# Mutating a minibinder against an archaeal Fe-S oxidoreductase

The site on this archaeal Fe-S oxidoreductase poses a mixed chemical problem. Greasy side chains, which favor burial, lie close to charged and polar ones, which favor water or a suitable partner. A binder has to cover the first kind without stranding the second.

Target sequence: MNQITYDLLTKICDKCGGRCCYYAKPPLTEERISILLKNGATFDDILFHSYRKLDCKSTGFCIGYDNGRCRFQAVKPETCVAGPFTFDIQNGMLEIYLKHERLCDLVTFLKENPDVYREQYELALQNIKHLVRSLPKEELTELLKVEEDSTDKVSEVPLQEVFSPDCGN

Starting minibinder, 79 residues: DLAFLSANFRGFFAWVEAQDRSGALDIETLEIYIRYVRRKLRKLRNYPPDDEQVQEARAILEALLARLEARLEARRRAN

Predicted complex (target, then binder):
């Protein structure tokens, strides 16, 4: 994704005030935990039960949320980079979903701008694949139990292709 | 939240073990982890001492602390 497009999407999220961070506990790979710890996170920011994830404040916002901005903007977890796309795994398929327009202002913009939609979708798919490859199977299983309301399926990829031996080469 | 207290520290212990196996725990990192574990043990004193989650969490953290202190000692002797 080019810098001009990234900046535009970031401005939309800045105007939104980061509503997607409400009750968000993004899952963390071991690599992402190490990166976050080098970028201002502490162990108090992280939950290690079920699947590893960022915690929330008592307000319900993600621990990374600070006055409409993310403390970890430069090193966002994979699911945060993928937004407004989410995923599920069903019947051997990696399924990609898009949040409803009510939940995320980016969705309206992406639907009106097909070339930006394609760029954000490809970025989302890369990050989702990386997350799915990188999580221990037991943590991925626990993560998949979390349901995401108000989404529509937009694509699917055979799970075999996600875990292909030539992935990451 | 007491409901997941022991599970959280069991997961943390496992994460620390993975870092140790990968060679990521140098002296400075070990000191940081030790300070964190000691702080959590101190904070556990604010919880009901008879609670099963609290007792298990304490045992996990005490075992982790002993392991980290031994690792730090070994690395300091190697220098």
């Amino acid at each position: 994704m080019n810098q001009i497009t990234y900046d535009l999407l970031t401005k939309i999220c800045d105007k939104c005030g980061g509503r997607c961070c409400y009750y968000a506990k993004p899952p963390l790979t071991e690599e992402r935990i190490s990166i976050l710890l080098k970028n201002g996170a502490t162990f108090d920011d992280i939950l290690f039960h079920s699947y590893r994830k960022l915690d929330c404040k008592s307000t319900g916002f993600c621990i990374g949320y600070d006055n409409g901005r993310c403390r970890f903007q430069a090193v966002k977890p994979e699911t945060c980079v993928a937004g407004p796309f989410t995923f599920d795994i069903q019947n051997g398929m990696l399924e990609i979903y898009l949040k409803h327009e009510r939940l995320c202002d980016l969705v309206t913009f992406l639907k009106e701008n097909p070339d930006v939609y394609r760029e954000q979708y490809e970025l989302a798919l890369q990050n989702i694949k990386h997350l799915v490859r990188s999580l221990p199977k037991e943590e991925l299983t626990e993560l998949l139990k979390v349901e995401e309301d108000s989404t529509d399926k937009v694509s699917e990829v055979p799970l075999q292709e996600v875990f292909s031996p030539d992935c990451g080469n | 939240d007491l409901a997941f207290l022991s599970a959280n520290f069991r997961g943390f212990f496992a994460w620390v073990e993975a870092q140790d196996r990968s060679g990521a725990l140098d002296i400075e990192t070990l000191e940081i982890y030790i300070r964190y574990v000691r702080r959590k043990l101190r904070k556990l004193r604010n919880y009901p001492p008879d609670d099963e989650q609290v007792q298990e969490a304490r045992a996990i953290l005490e075992a982790l602390l002993a392991r980290l202190e031994a690792r730090l000692e070994a690395r300091r002797r190697a220098n």

The target's helices supply E30, I33, S34, L37, F43 and D44, and its loops supply I46, L47, F48, H49 and R52. The binder faced this surface with its first two helices and the loop preceding them. Every structure and binding outcome here was computed by a model, and none was measured in an experiment.

A script chose the mutations. Each candidate was built on the best design so far, the incumbent, and compared with it.

## Candidate 1: E17->Q

E17, in the binder's first helix, had no lasting contact with the target. E17->Q removed its charge while keeping its size. The predicted verdict was neutral, and the incumbent stayed.

Q17 made no steady contact either, so this charge probably mattered little to the interface.

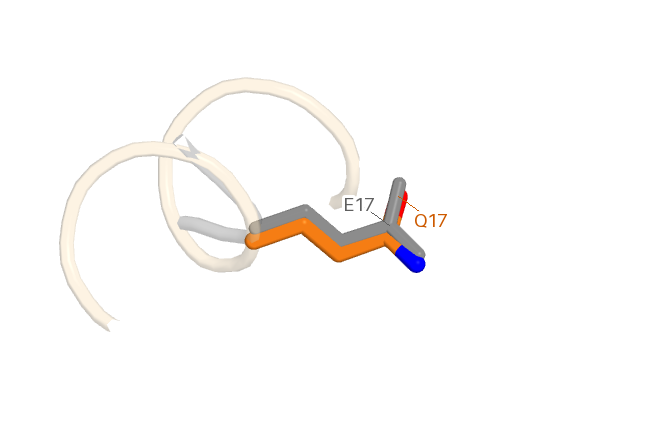
E17->Q, with no target residue near enough to draw; close-ups show the old side chain in gray, the new one in orange and target residues in blue. Here and below, any dashes link polar atoms that lie close in one sampled model; some don't hold up in repeat predictions, and the text doesn't count them.

## Candidate 2: R39->L

R39, in the binder's second helix, formed a salt bridge with the target's D44. R39->L left the design a weaker predicted binder, and it was dropped.

The model could not place this candidate with confidence. Leucine cannot form a salt bridge, and it also puts a greasy group near an acid, but the result did not show which change mattered, if either.

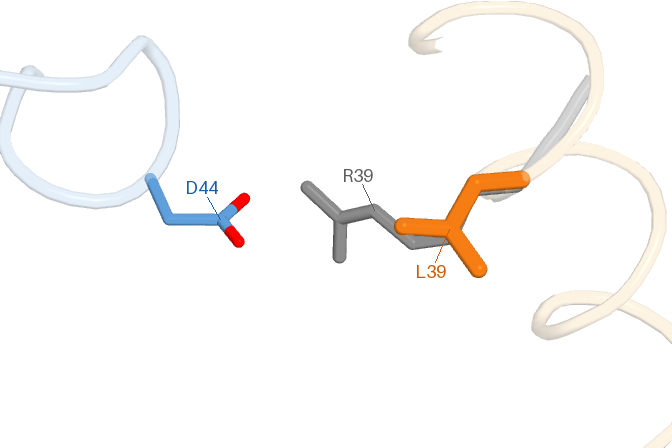
R39->L beside the target's D44.

## Candidate 3: F4->G

F4, in the binder's opening loop, rested against the target's H49. The binder bearing F4->G was predicted to underperform the incumbent by a wide margin and was discarded.

No reliable pose emerged. Glycine has no side chain to lay against histidine and makes a backbone more flexible, so the mutation may have both removed a contact and loosened the loop.

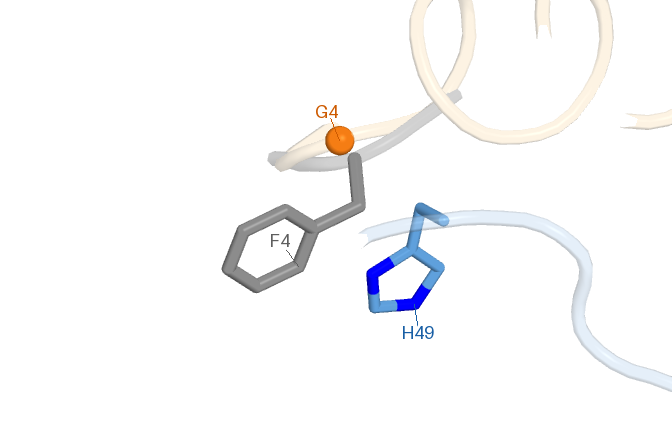
F4->G near the target's H49, with the candidate overlaid on the incumbent's pose.

## Candidate 4: Y36->H

Y36, in the binder's second helix, packed against the target's F43. What Y36->H did to predicted binding was reduce it sharply, so tyrosine stayed.

The binding geometry became uncertain. Histidine is aromatic but smaller and more polar than tyrosine, and it probably made a poorer cover for a hydrophobic phenyl ring.

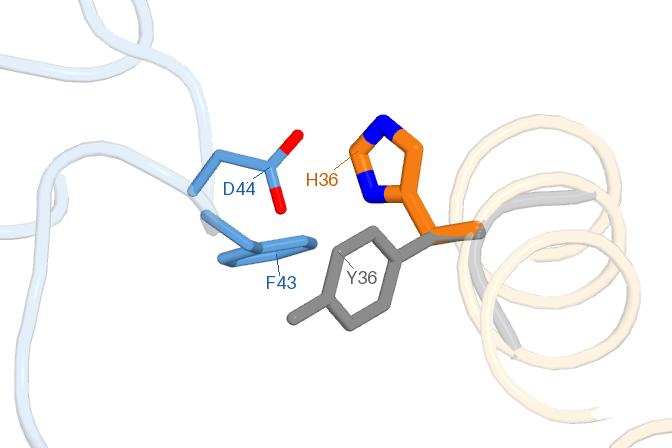
Y36->H near the target's F43 and D44, with the candidate overlaid on the incumbent's pose.

## Candidate 5: N8->H

N8, in the binder's first helix, hydrogen-bonded to the backbone of the target's F48. With N8->H, engagement with the target was expected to be enhanced, and this candidate became the incumbent.

H8 kept the backbone bond and added packing against the target's L47 and F48. Elsewhere, the binder's Y36 gained a hydrogen bond to the target's D44. Histidine likely suited this spot because it offers a polar nitrogen for the exposed backbone and a flat ring for the neighboring hydrophobic residues.

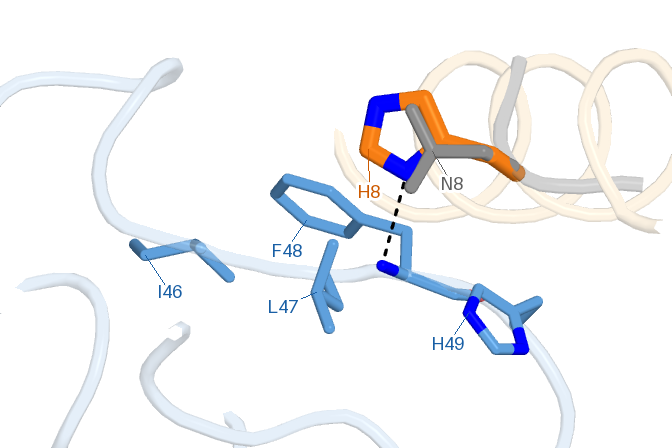
N8->H alongside the target's I46, L47, F48 and H49.

## Candidate 6: Y33->Q

Y33, in the binder's second helix, also lay against the target's F43. Y33->Q was computed against the incumbent, and the outcome was strongly negative for binding. It was not kept.

The model found no dependable pose. A flexible, polar glutamine lacks tyrosine's broad face, which suggested that F43 needed aromatic cover from this position as well.

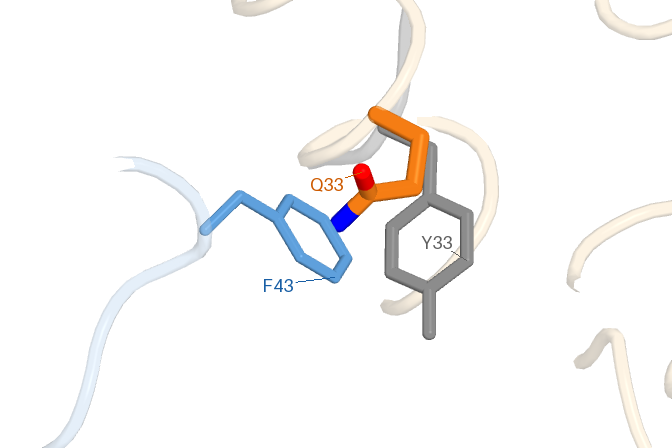
Y33->Q near the target's F43, with the candidate overlaid on the incumbent's pose.

## Candidate 7: F4->Y and A18->R

The binder's F4 sat against the target's H49, while A18, in the first helix, only grazed the target's E30. For F4->Y with A18->R, the predicted verdict was a gain, and both were carried forward.

Y4 preserved the ring contact with H49. R18 packed against E30 and formed a salt bridge with it, despite coming close to the target's positively charged R52. The new charge pair is a plausible source of the gain, but the mutations arrived together and neither can be credited alone.

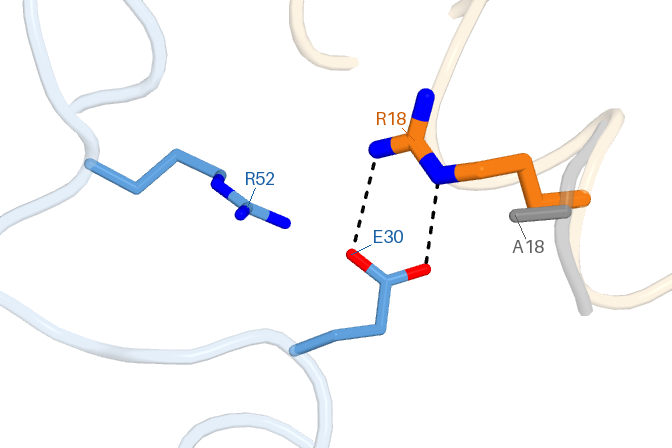
A18->R with the target's E30 and R52.

## Candidate 8: R75->A

R75, in the binder's third helix, had no persistent target contact. R75->A left the design an equally good binder by prediction, and the incumbent was retained.

A75 was likewise out of contact. Trimming a side chain away from the interface apparently gave the target nothing to respond to.

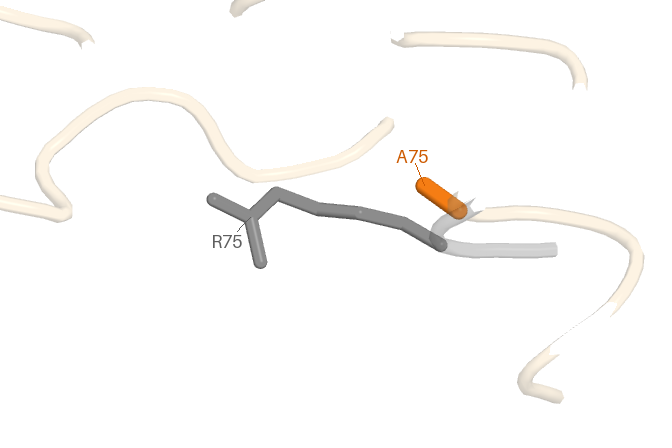
R75->A, with no target residue close enough to be shown.

## Candidate 9: R18->F

The binder's R18 packed and paired with the target's E30, close to the target's R52. The binder bearing R18->F fell far behind the incumbent in predicted binding and was rejected.

F18 still lay against E30, but the salt bridge was gone, as was a hydrogen bond from the binder's Q19 to E30. The binder's W15 gained contact with E30 while losing the target's L37 and F43. Relief from the like charge of R52 evidently did not make up for leaving an acid without its polar partners and disturbing the hydrophobic packing.

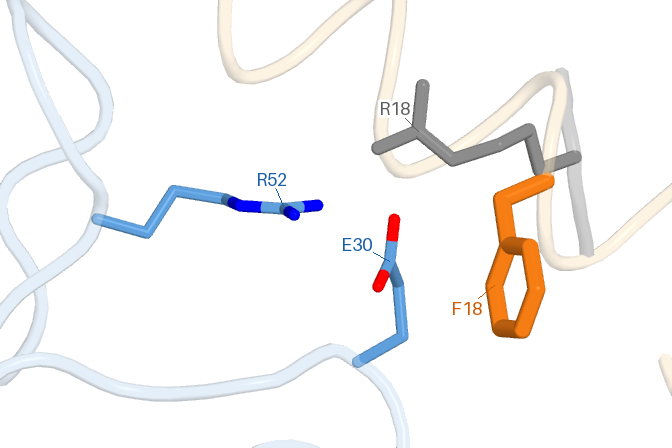
R18->F with the target's E30 and R52.

## Candidate 10: R39->D

The binder's R39 still formed its salt bridge with the target's D44. R39->D, a charge reversal, improved predicted binding and gave a new incumbent.

D39 had no steady target contact, so the contacts do not explain the gain. The salt bridge was evidently dispensable, which made its loss an incomplete explanation for the earlier leucine result. This position may simply prefer a polar residue, with aspartate perhaps balancing nearby positive charges on the binder's own helix.

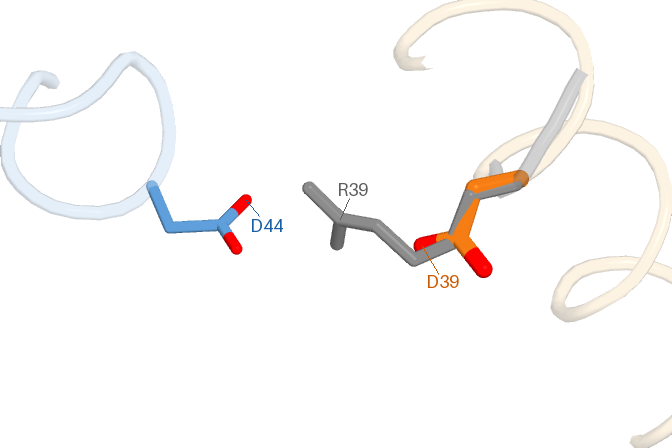
R39->D beside the target's D44.

## Candidate 11: W15->F

W15, in the binder's first helix, spanned the target's I33, L37, F43 and F48. With W15->F, engagement was expected to be impaired, and tryptophan was retained.

F15 kept I33, F43 and F48 and touched E30, but it no longer reached L37. The binder's Q19 also lost its hydrogen bond to E30. The smaller ring probably filled this wide hydrophobic patch less completely than the fused rings of tryptophan.

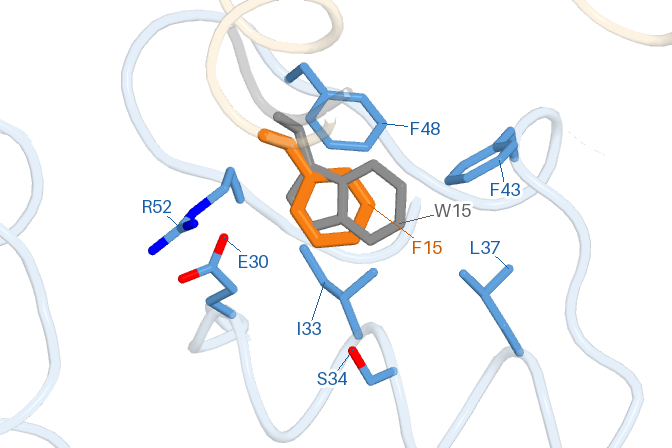
W15->F among the target's E30, I33, S34, L37, F43, F48 and R52.

## Candidate 12: R18->F and K40->Q

The binder's R18 formed a salt bridge with the target's E30, and K40, in the second helix, formed one with the target's D44. The computed outcome of R18->F with K40->Q was heavily negative for binding, and neither was adopted.

F18 lay on E30 without pairing with it, Q40 only brushed D44, and the binder's Q19 again lost its bond to E30. Since R18->F had already caused a large predicted loss alone, the cost of K40->Q could not be read from this candidate.

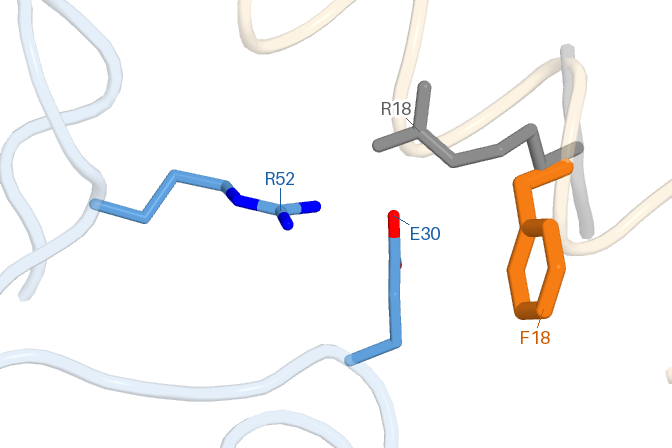
R18->F, one of this candidate's mutations, with the target's E30 and R52.

## Candidate 13: Y36->N and K40->R

The binder's Y36 packed on the target's F43 and D44 and hydrogen-bonded to D44, which also paired with the binder's K40. For Y36->N with K40->R, the predicted verdict was a loss, and the incumbent stood.

The binder settled into a different pose. N36 touched the target's T42 and F43, while R40 packed against F43 and formed a salt bridge with D44. Both hydrogen-bonded to the backbone of F43. Losing the tyrosine ring may have outweighed these new contacts, in line with the histidine result, though the second mutation and changed pose leave that uncertain.

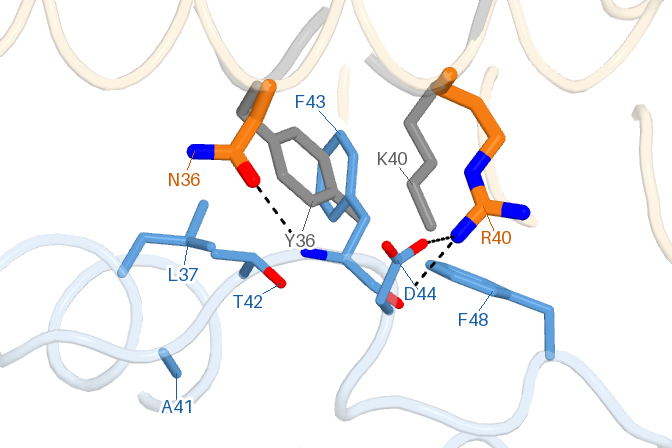
Y36->N and K40->R near the target's L37, A41, T42, F43, D44 and F48, with the old binder overlaid on the new pose.

## Candidate 14: L25->A and I32->T

Neither L25, in a binder loop, nor I32, in the second helix, touched the target consistently. L25->A with I32->T left the design a stronger predicted binder, and it took over as incumbent.

A25 and T32 also stayed out of steady contact, so the interface offers no explanation. These smaller, less hydrophobic residues may have changed how the binder's helices sat together, but their separate effects are unknown.

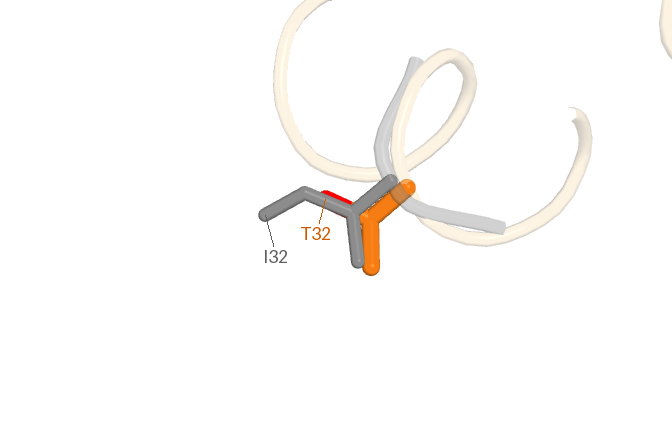
I32->T, with no target residue within drawing distance.

## Candidate 15: A7->G and F12->Y

In the binder's first helix, A7 lightly touched the target's F48 and H49, and F12 packed against the target's F43 and F48. The binder bearing A7->G and F12->Y was predicted to do much worse than the incumbent and was set aside.

G7 and Y12 kept the same neighbors, but the binder's Y36 lost its hydrogen bond to the target's D44. Glycine tends to destabilize helices, and a tyrosine hydroxyl can be costly to bury among phenyl rings. Either or both could have been responsible.

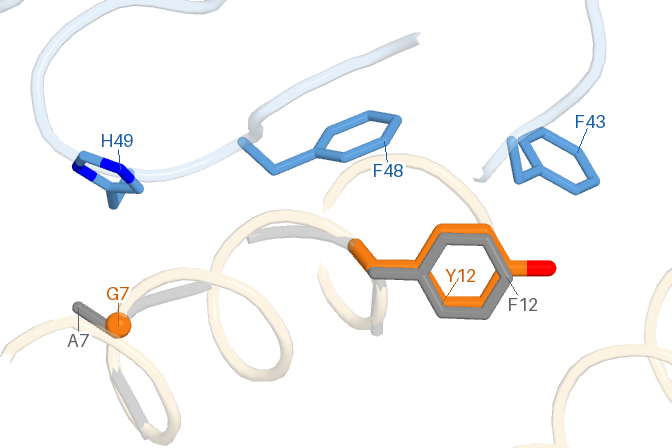
A7->G and F12->Y near the target's F43, F48 and H49.

## Candidate 16: H8->N and D39->R

The binder's H8 packed on the target's L47 and F48 and bonded to the F48 backbone, while the binder's D39 had no stable contact. Together, H8->N and D39->R greatly reduced predicted binding, so the incumbent remained.

N8 kept the backbone bond but lost the packing, and R39 regained its salt bridge with the target's D44. Both mutations undid changes that had helped individually, so both may have contributed. Restoring the salt bridge did not rescue the design.

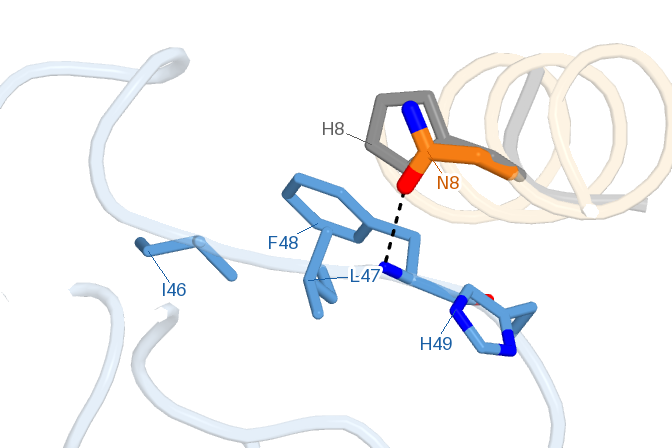
H8->N alongside the target's I46, L47, F48 and H49.

## The resulting design

The best design overall was candidate 14, carrying F4->Y, N8->H, A18->R, L25->A, I32->T and R39->D. Its predicted binding was far better than that of the starting design, and its interface was modelled with confidence.

Final sequence: DLAYLSAHFRGFFAWVERQDRSGAADIETLETYIRYVRDKLRKLRNYPPDDEQVQEARAILEALLARLEARLEARRRAN

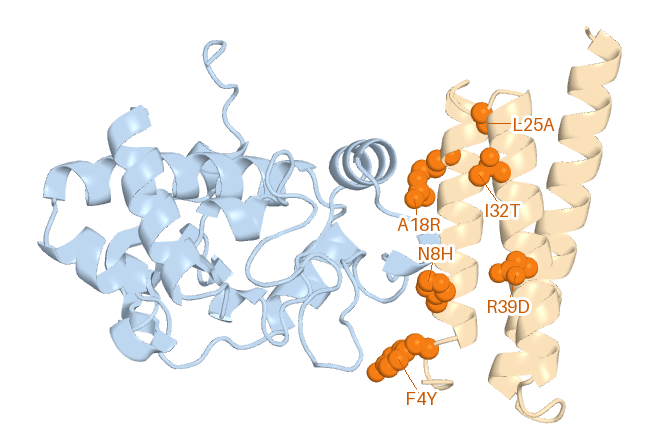
The whole final complex, with the target in pale blue, the binder in pale orange and side chains that differ from the start as orange spheres.

## What this target wants from a binder

The predictions favor broad aromatic cover over the target's I33, L37, F43 and F48. On the binder, that means tryptophan at 15 to span the patch, phenylalanine at 12 against F43 and F48, and tyrosines at 33 and 36 against F43. Along the target's loop, they favor an aromatic ring at binder position 4 for H49, and histidine at 8 to combine packing with a backbone hydrogen bond.

The target's acids appear best served by polar partners: the binder's R18 and Q19 for E30, and its Y36 and K40 for D44, although K40 was never tested alone. At binder position 39, the predictions prefer aspartate to arginine, so a salt bridge is not automatically worth keeping.

They argue against shrinking the aromatic anchors or replacing them with small polar residues, and against phenylalanine at 18 or leucine at 39. Glycine at 7 combined with tyrosine at 12 is also disfavored. Away from the interface, the changes at 17 and 75 made little predicted difference, while alanine at 25 and threonine at 32 were favored as a pair.